# Improving a Nanobody Against a Nucleotidyltransferase-Domain Protein

The target is the polymerase beta nucleotidyltransferase domain-containing protein from Parcubacteria group.

Target sequence, possibly one domain of the protein: MKNDFQKLLDKFRRLSLPVRQYAIYGSGPLAARGIREAKDLDVIVTDNLYQKLKEEYPRDSKKERIKIGEIEIYPSWAWEPKINGLEGVIKRAEVINGLRFIRLDDLLECKRKMGRPKDFEDIRLIRDYLQNQNLGKLRKISY

Starting nanobody (the binder), numbered sequentially along the chain: EVQLVESGGGLVQAGGSLRLSCVASGIITDFDILAWYRQPPGNERDWVATINGGKLYYADSVKGRFTVSRDNAKNTLYLQMNSLEPEDTATYYCWDLDRNIWGQGTLVTVSS

A model of the two together, with the target as the first chain:
């Protein structure tokens, strides 16, 4: 039985967004790695894709985002925090289970700039995850 | 390299006060993001307070009772704890976000 995050990702997959024009960010990258749960899905997209999506989903379009259930889609001008090079962030996205997620190092920068205590807690959790991954890799290299 | 050392913990009766200190072995500045966390016995580590430049943030459970501050000349982060309650019993840790380092903690026990 799929958990709530996996059901949300299945809903997102049905949108069939073009490869390399989106990245899942926010809490999604943490949930995808089992670091913590996420109850919604924040997505950044290229501005060209955003315009096409507004035409396809006009009733779901809000002032600064498109909201389809728990999925929230943002263009570059409404993305918070605004980090220079949004298209570069999308291009660097990692593939997890066939979907594209913001790289954890890019996400760390976003959360540091947001500056809320919950973002700092996420930074702590991400760093713990990364340290455990590095320790695991070092232990596997043993001869 | 940079180390954080907490002190000031101890046994105090409910309603009392304590001041915790966290001394850094390196230079800290207003650009450093510093926080207090606490771990109650048998529980996970919980966020308590953060100082980020001139901005101070507190967990709802400690607002109005705890004050975070820093003295950059002494490379020290402080947590002034007033109106202590038994639920405040925990090991208190300081955290330097950018360096990702923790102190070893100082135990605070609040008796009823």
């Amino acid at each position: 039985m799929k958990n709530d995050f996996q059901k949300l990702l299945d809903k997102f997959r049905r949108l069939s967004l073009p490869v390399r024009q989106y990245a899942i960010y926010g809490s999604g990258p943490l949930a995808a790695r089992g670091i913590r749960e996420a109850k919604d899905l924040d997505v950044i997209v290229t501005d060209n894709l955003y315009q096409k999506l507004k035409e396809e989903y006009p009733r779901d379009s809000k002032k600064e985002r498109i909201k389809i259930g728990e999925i929230e889609i943002y263009p570059s001008w409404a993305w918070e925090p605004k980090i220079n090079g949004l298209e570069g962030v999308i291009k660097r996205a990692e593939v997890i289970n066939g979907l594209r997620f913001i790289r954890l190092d890019d996400l760390l920068e976003c959360k540091r700039k947001m500056g809320r205590p919950k973002d700092f807690e996420d930074i702590r959790l991400i760093r713990d995850y990364l340290q455990n991954q590095n320790l695991g890799k070092l232990r596997k290299i043993s001869y | 390299e940079v180390q954080l050392v907490e002190s000031g913990g101890g046994l105090v009766q409910a309603g009392g006060s304590l001041r915790l200190s966290c001394v850094a072995s390196g230079i800290i500045t207003d650009f450093d993001i510093l926080a207090w966390y606490r771990q109650p016995p048998g529980n996970e580590r919980d966020w308590v307070a953060t100082i980020n430049g001139g901005k101070l943030y507190y967990a709802d459970s400690v607002k109005g009772r705890f004050t975070v501050s820093r003295d950059n000349a002494k490379n020290t982060l402080y947590l002034q704890m007033n109106s202590l309650e038994p639920e405040d019993t925990a090991t208190y840790y300081c955290w330097d976000l950018d360096r990702n380092i923790w102190g070893q903690g100082t135990l605070v026990t609040v008796s009823s």

No binding was measured here: every structure and every effect described below comes from a structure prediction model.

## CDR1 and CDR2 around P117 and F120

The first variant, I33L/Y57V, edits CDR1 and CDR2 of the parent, the best design so far. Predicted affinity is far lower, so the parent stays. In the parent, binder I33 packs against target R112 and F120, and Y57 rests on target P117. The model cannot place the variant reliably, so there are no new contacts to compare. Valine does remove the aromatic ring at 57, a possible cause, but the pair leaves each edit's share unknown.

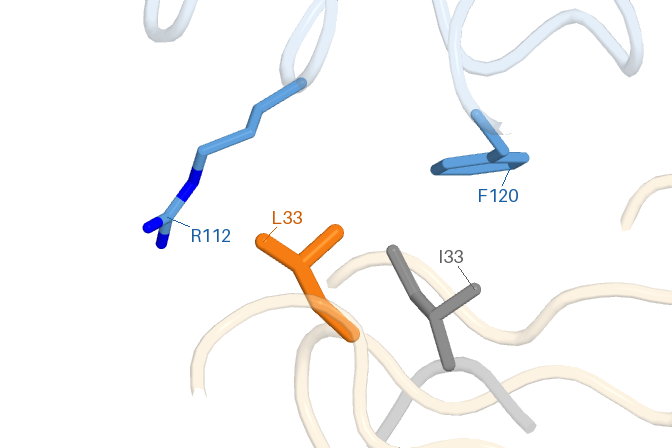
Close-up of I33L near target R112 and F120, with the old side chain in gray, the new one orange and the target's residues blue. Throughout, dashed lines are the polar contacts of just the one model drawn; some don't hold up in repeat predictions, and the text doesn't count them.

G54D/L97V joins a CDR2 edit to one in CDR3. Predicted affinity is lower, and the parent is kept. G54 has no steady contact with the target, whereas L97 packs on F120 and I123 and its backbone hydrogen-bonds to R127. Again the variant's pose is uncertain. Valine is smaller than leucine and may fill the greasy contact less well, though G54D could also contribute.

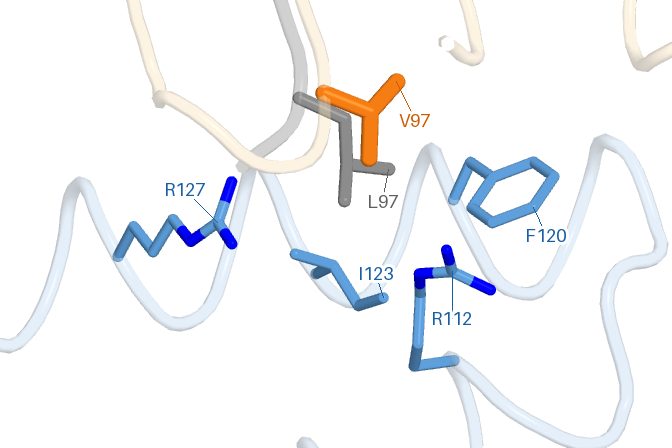
Close-up of L97V, with target R112, F120, I123 and R127.

T50V is a single edit in CDR2. Predicted affinity is higher, and this variant becomes the parent. T50 packs on target F120; V50 keeps that contact and adds P117. The two side chains are similar in size, but valine has no hydroxyl, so it is probably the better match for a nonpolar patch.

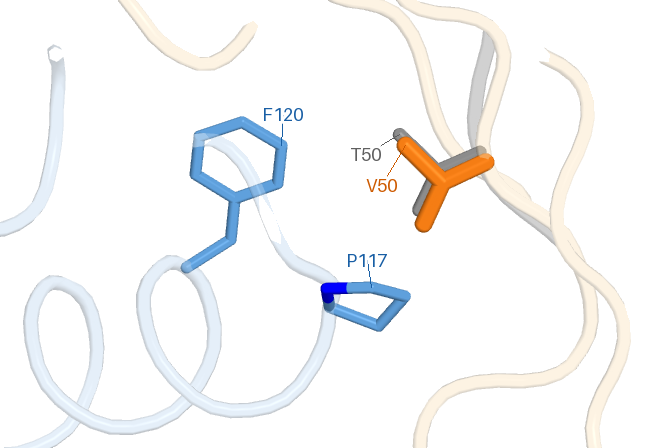
Close-up of T50V beside target P117 and F120.

## CDR3 and the central contacts

N100Q lengthens a CDR3 side chain while keeping its amide. Predicted affinity is far lower, and the edit is dropped. N100 packs on target R127 in the parent, but the model gives no dependable placement for Q100. Since the chemistry is conserved, the extra length is the likelier problem.

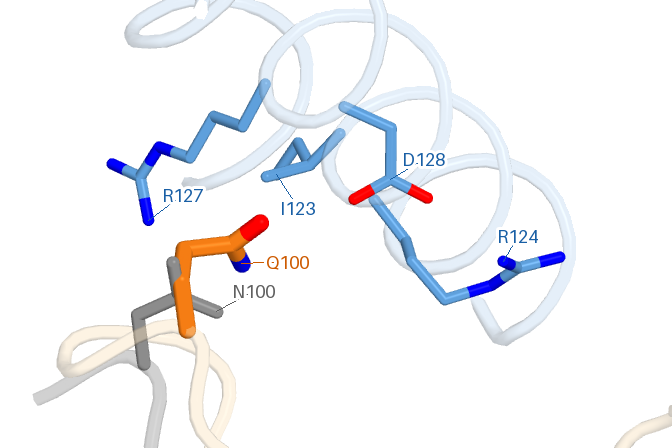
Close-up of N100Q, with target I123, R124, R127 and D128.

I33G returns to CDR1, this time alone. Predicted affinity is lower, so V50 remains the parent's only change from the start. I33 packs on target R112 and F120, while G33 keeps only faint contact with either. Glycine has no side chain to cover them, which plausibly accounts for the drop.

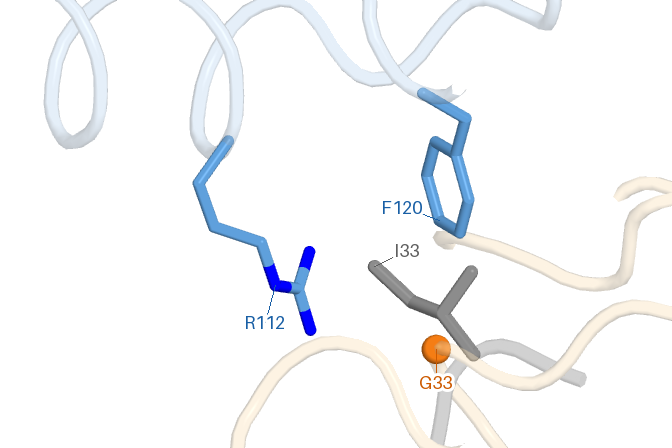
Close-up of I33G at target R112 and F120.

L97Y puts an aromatic ring into CDR3. Predicted affinity is far lower, and the parent is unchanged. Here L97 packs on target F120, and its backbone hydrogen-bonds to R127. No trustworthy pose shows whether Y97 keeps either contact. Tyrosine is bulkier than leucine and carries a polar hydroxyl, so it may simply fit this spot poorly.

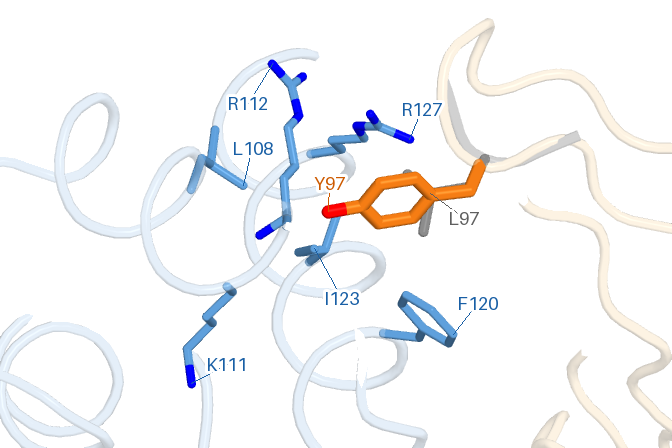
Close-up of L97Y, with target L108, K111, R112, F120, I123 and R127.

N52Y makes a similar swap in CDR2, from a small polar residue to a large aromatic one. Predicted affinity is far lower, and N52 stays. In the parent, the N52 side chain hydrogen-bonds to the backbone of target G115 and packs on F120. The variant's own contacts can't be read with confidence, but tyrosine's bulk may be too much for the space.

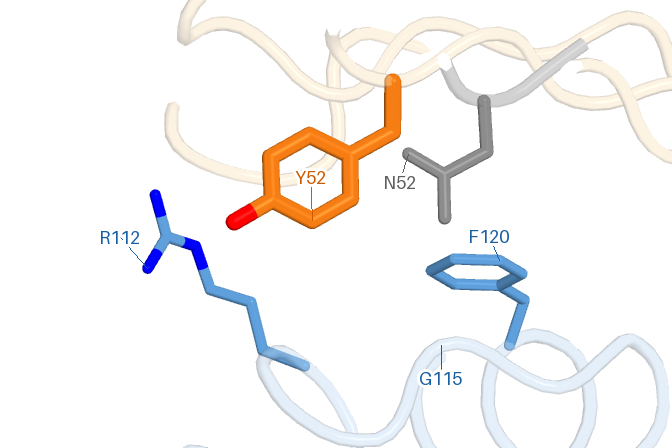
Close-up of N52Y, with target R112, G115 and F120.

## CDR3 beside R112 and R127

D98F replaces an acidic CDR3 residue with an aromatic one. Predicted affinity is far lower, and the parent holds. D98 packs on target R112 and forms a salt bridge with it. Phenylalanine has no charge and cannot make that bridge, a likely reason for the loss, although the model is unsure where the variant sits.

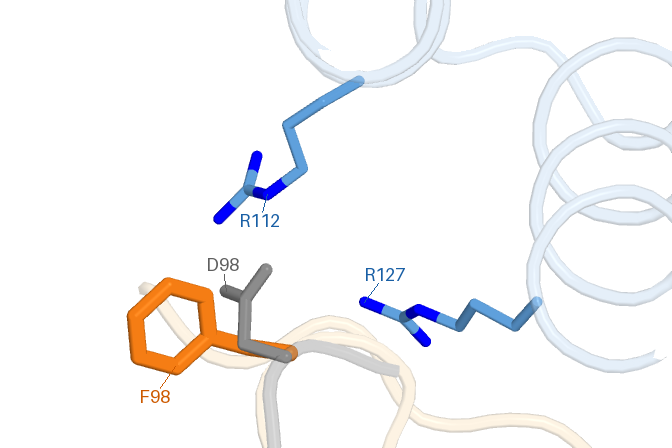
Close-up of D98F laid onto the earlier design's pose, with target R112 and R127.

D98E keeps the negative charge and adds length. Predicted affinity is lower, and D98 is retained. E98 still packs on target R112 and still forms the salt bridge, so the contacts don't explain the result. The longer side chain may suit the site less well, but that is only a guess.

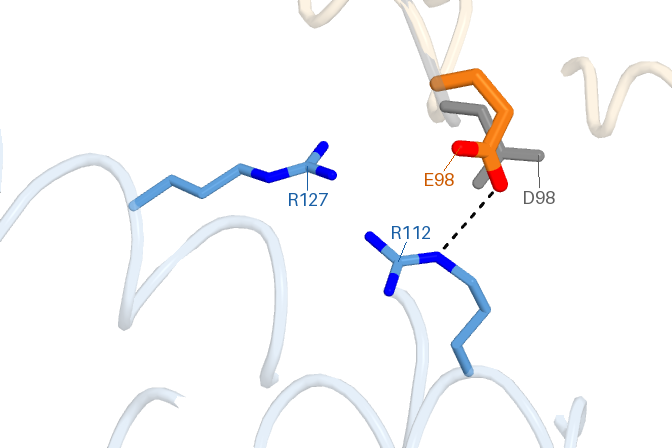
Close-up of D98E, with target R112 and R127.

N100F tests an aromatic residue where N100 packs on target R127. Predicted affinity is far lower, and the edit is not carried forward. F100 has no pose firm enough to interpret. Like glutamine before it, phenylalanine is larger than asparagine, which fits the idea that room is limited here.

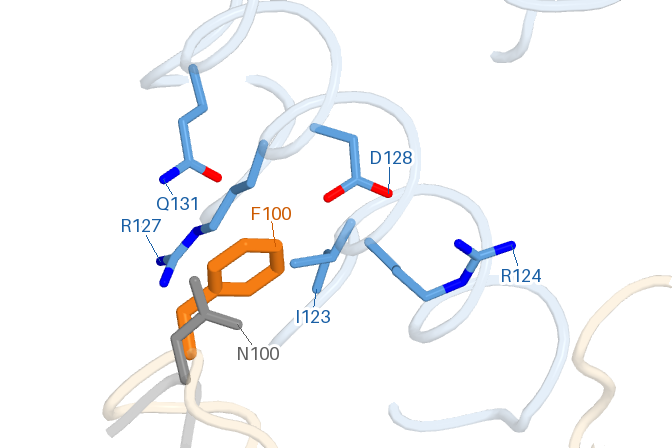
Close-up of N100F, with target I123, R124, R127, D128 and Q131.

## Position 50 and its neighbours

D32E/V50F combines a CDR1 edit with one in CDR2. Predicted affinity is higher, and the variant becomes the parent. Residue 32 has no steady target contact before or after. F50 packs on target P117 and F120, as V50 did, and its larger aromatic surface may help. There are losses nearby: N52's hydrogen bond to G115, W95's packing on F120 and D98's packing on R112. With two edits made together, the gain can't be assigned firmly to F50.

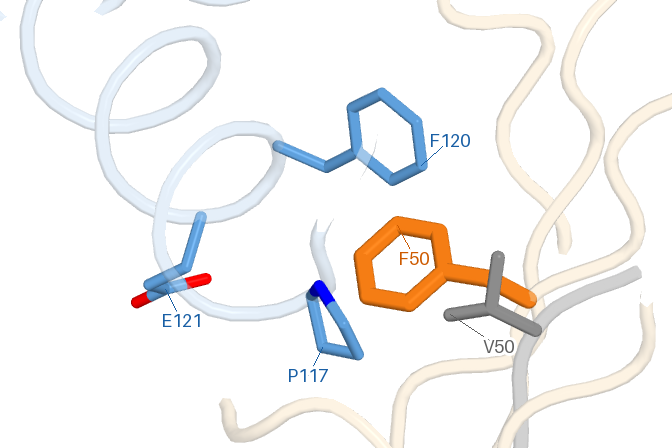
Close-up of V50F, with target P117, F120 and E121.

W95R exchanges a CDR3 tryptophan for a positively charged residue. Predicted affinity is far lower, and W95 stays. In this parent W95 packs on target R124. The variant has no reliable pose, but setting arginine near another arginine invites charge repulsion, as well as giving up the aromatic surface.

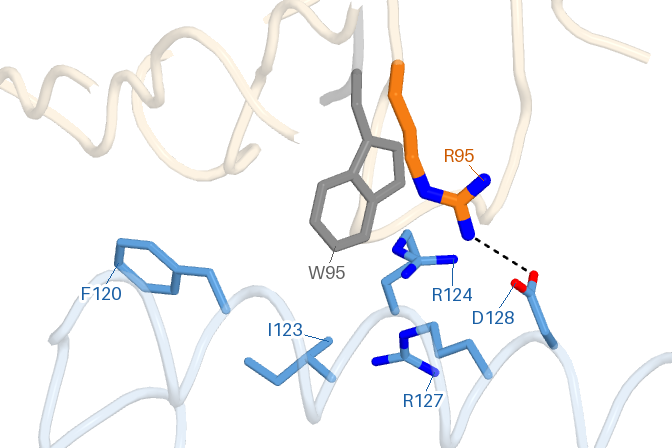
Close-up of W95R, with target F120, I123, R124, R127 and D128.

F50T/N52Y changes two CDR2 positions at once. Predicted affinity is far lower, and the parent keeps both residues. F50 packs on target P117 and F120, and N52 on F120. The model settles on no clear arrangement for the variant. Threonine gives up most of the nonpolar surface at 50 while tyrosine adds bulk at 52; either could matter, and this pair cannot separate them.

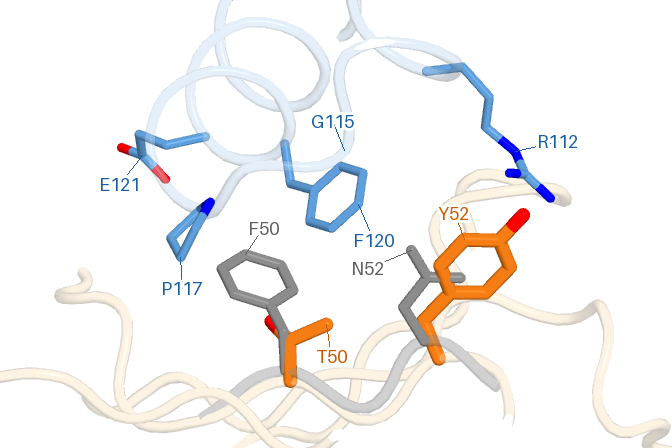
Close-up of F50T/N52Y laid onto the earlier design's pose, with target R112, G115, P117, F120 and E121.

K55R trades one positively charged CDR2 residue for another. Predicted affinity is about the same, and the parent keeps K55. Neither side chain has a steady contact with the target, and the charge is conserved, so a flat result is unsurprising.

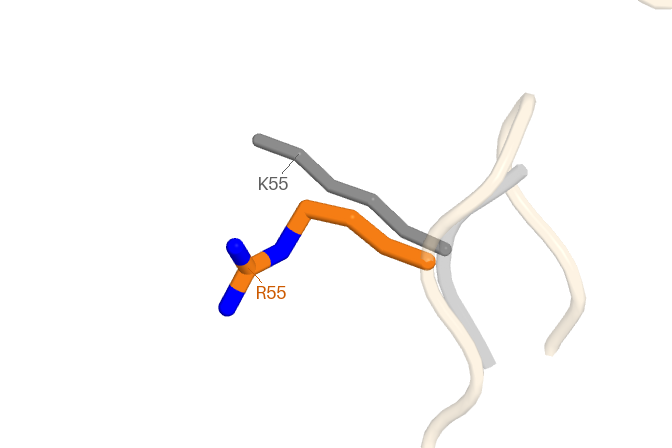
Close-up of K55R, with no target residue close enough to be drawn.

N52G removes a CDR2 side chain altogether. Predicted affinity is higher, and G52 enters the parent. N52's packing on target F120 disappears, and G52 makes no steady contact itself. Its neighbours gain instead: K55 now packs on G115 and F120, and Y57 on R116. The smaller residue may leave them room to approach.

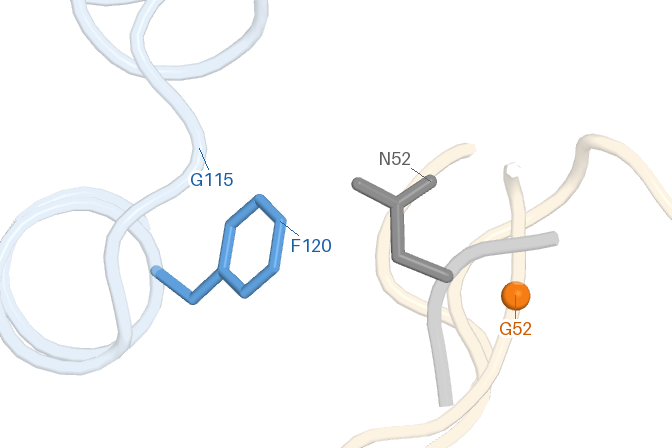
Close-up of N52G, with target G115 and F120.

This variant is the best overall. It carries D32E, T50F and N52G relative to the starting nanobody, and its predicted affinity is far higher.

Best design: EVQLVESGGGLVQAGGSLRLSCVASGIITDFEILAWYRQPPGNERDWVAFIGGGKLYYADSVKGRFTVSRDNAKNTLYLQMNSLEPEDTATYYCWDLDRNIWGQGTLVTVSS

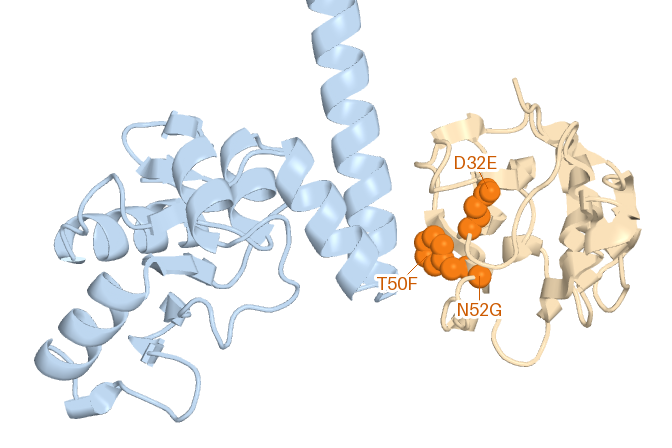
The whole complex, with the target in pale blue, the binder in pale orange and the side chains that differ from the start as orange spheres.

## What this target wants from a binder

The predictions favor a nonpolar centre over target P117 and F120, framed by contacts to the target's arginines. At position 50, valine does better than threonine, and phenylalanine may do better still, though it arrived alongside D32E. Position 33 wants a nonpolar side chain: glycine is too little, while leucine was tried only with Y57V and remains unresolved. Leucine suits 97, where tyrosine fares badly and valine is clouded by G54D.

Near the arginines, position 98 favors aspartate: its charge pairs with R112, and neither phenylalanine nor the longer glutamate matches it. Position 95 favors tryptophan over arginine beside R124. Position 100 favors compact asparagine against R127.

At 52, small is best: glycine improves on asparagine, and tyrosine does poorly both alone and with F50T. This appears to let K55 and Y57 reach the loop at G115 and R116. In short, avoid bulk at 52 and 100, added positive charge at 95, and loss of the acid at 98.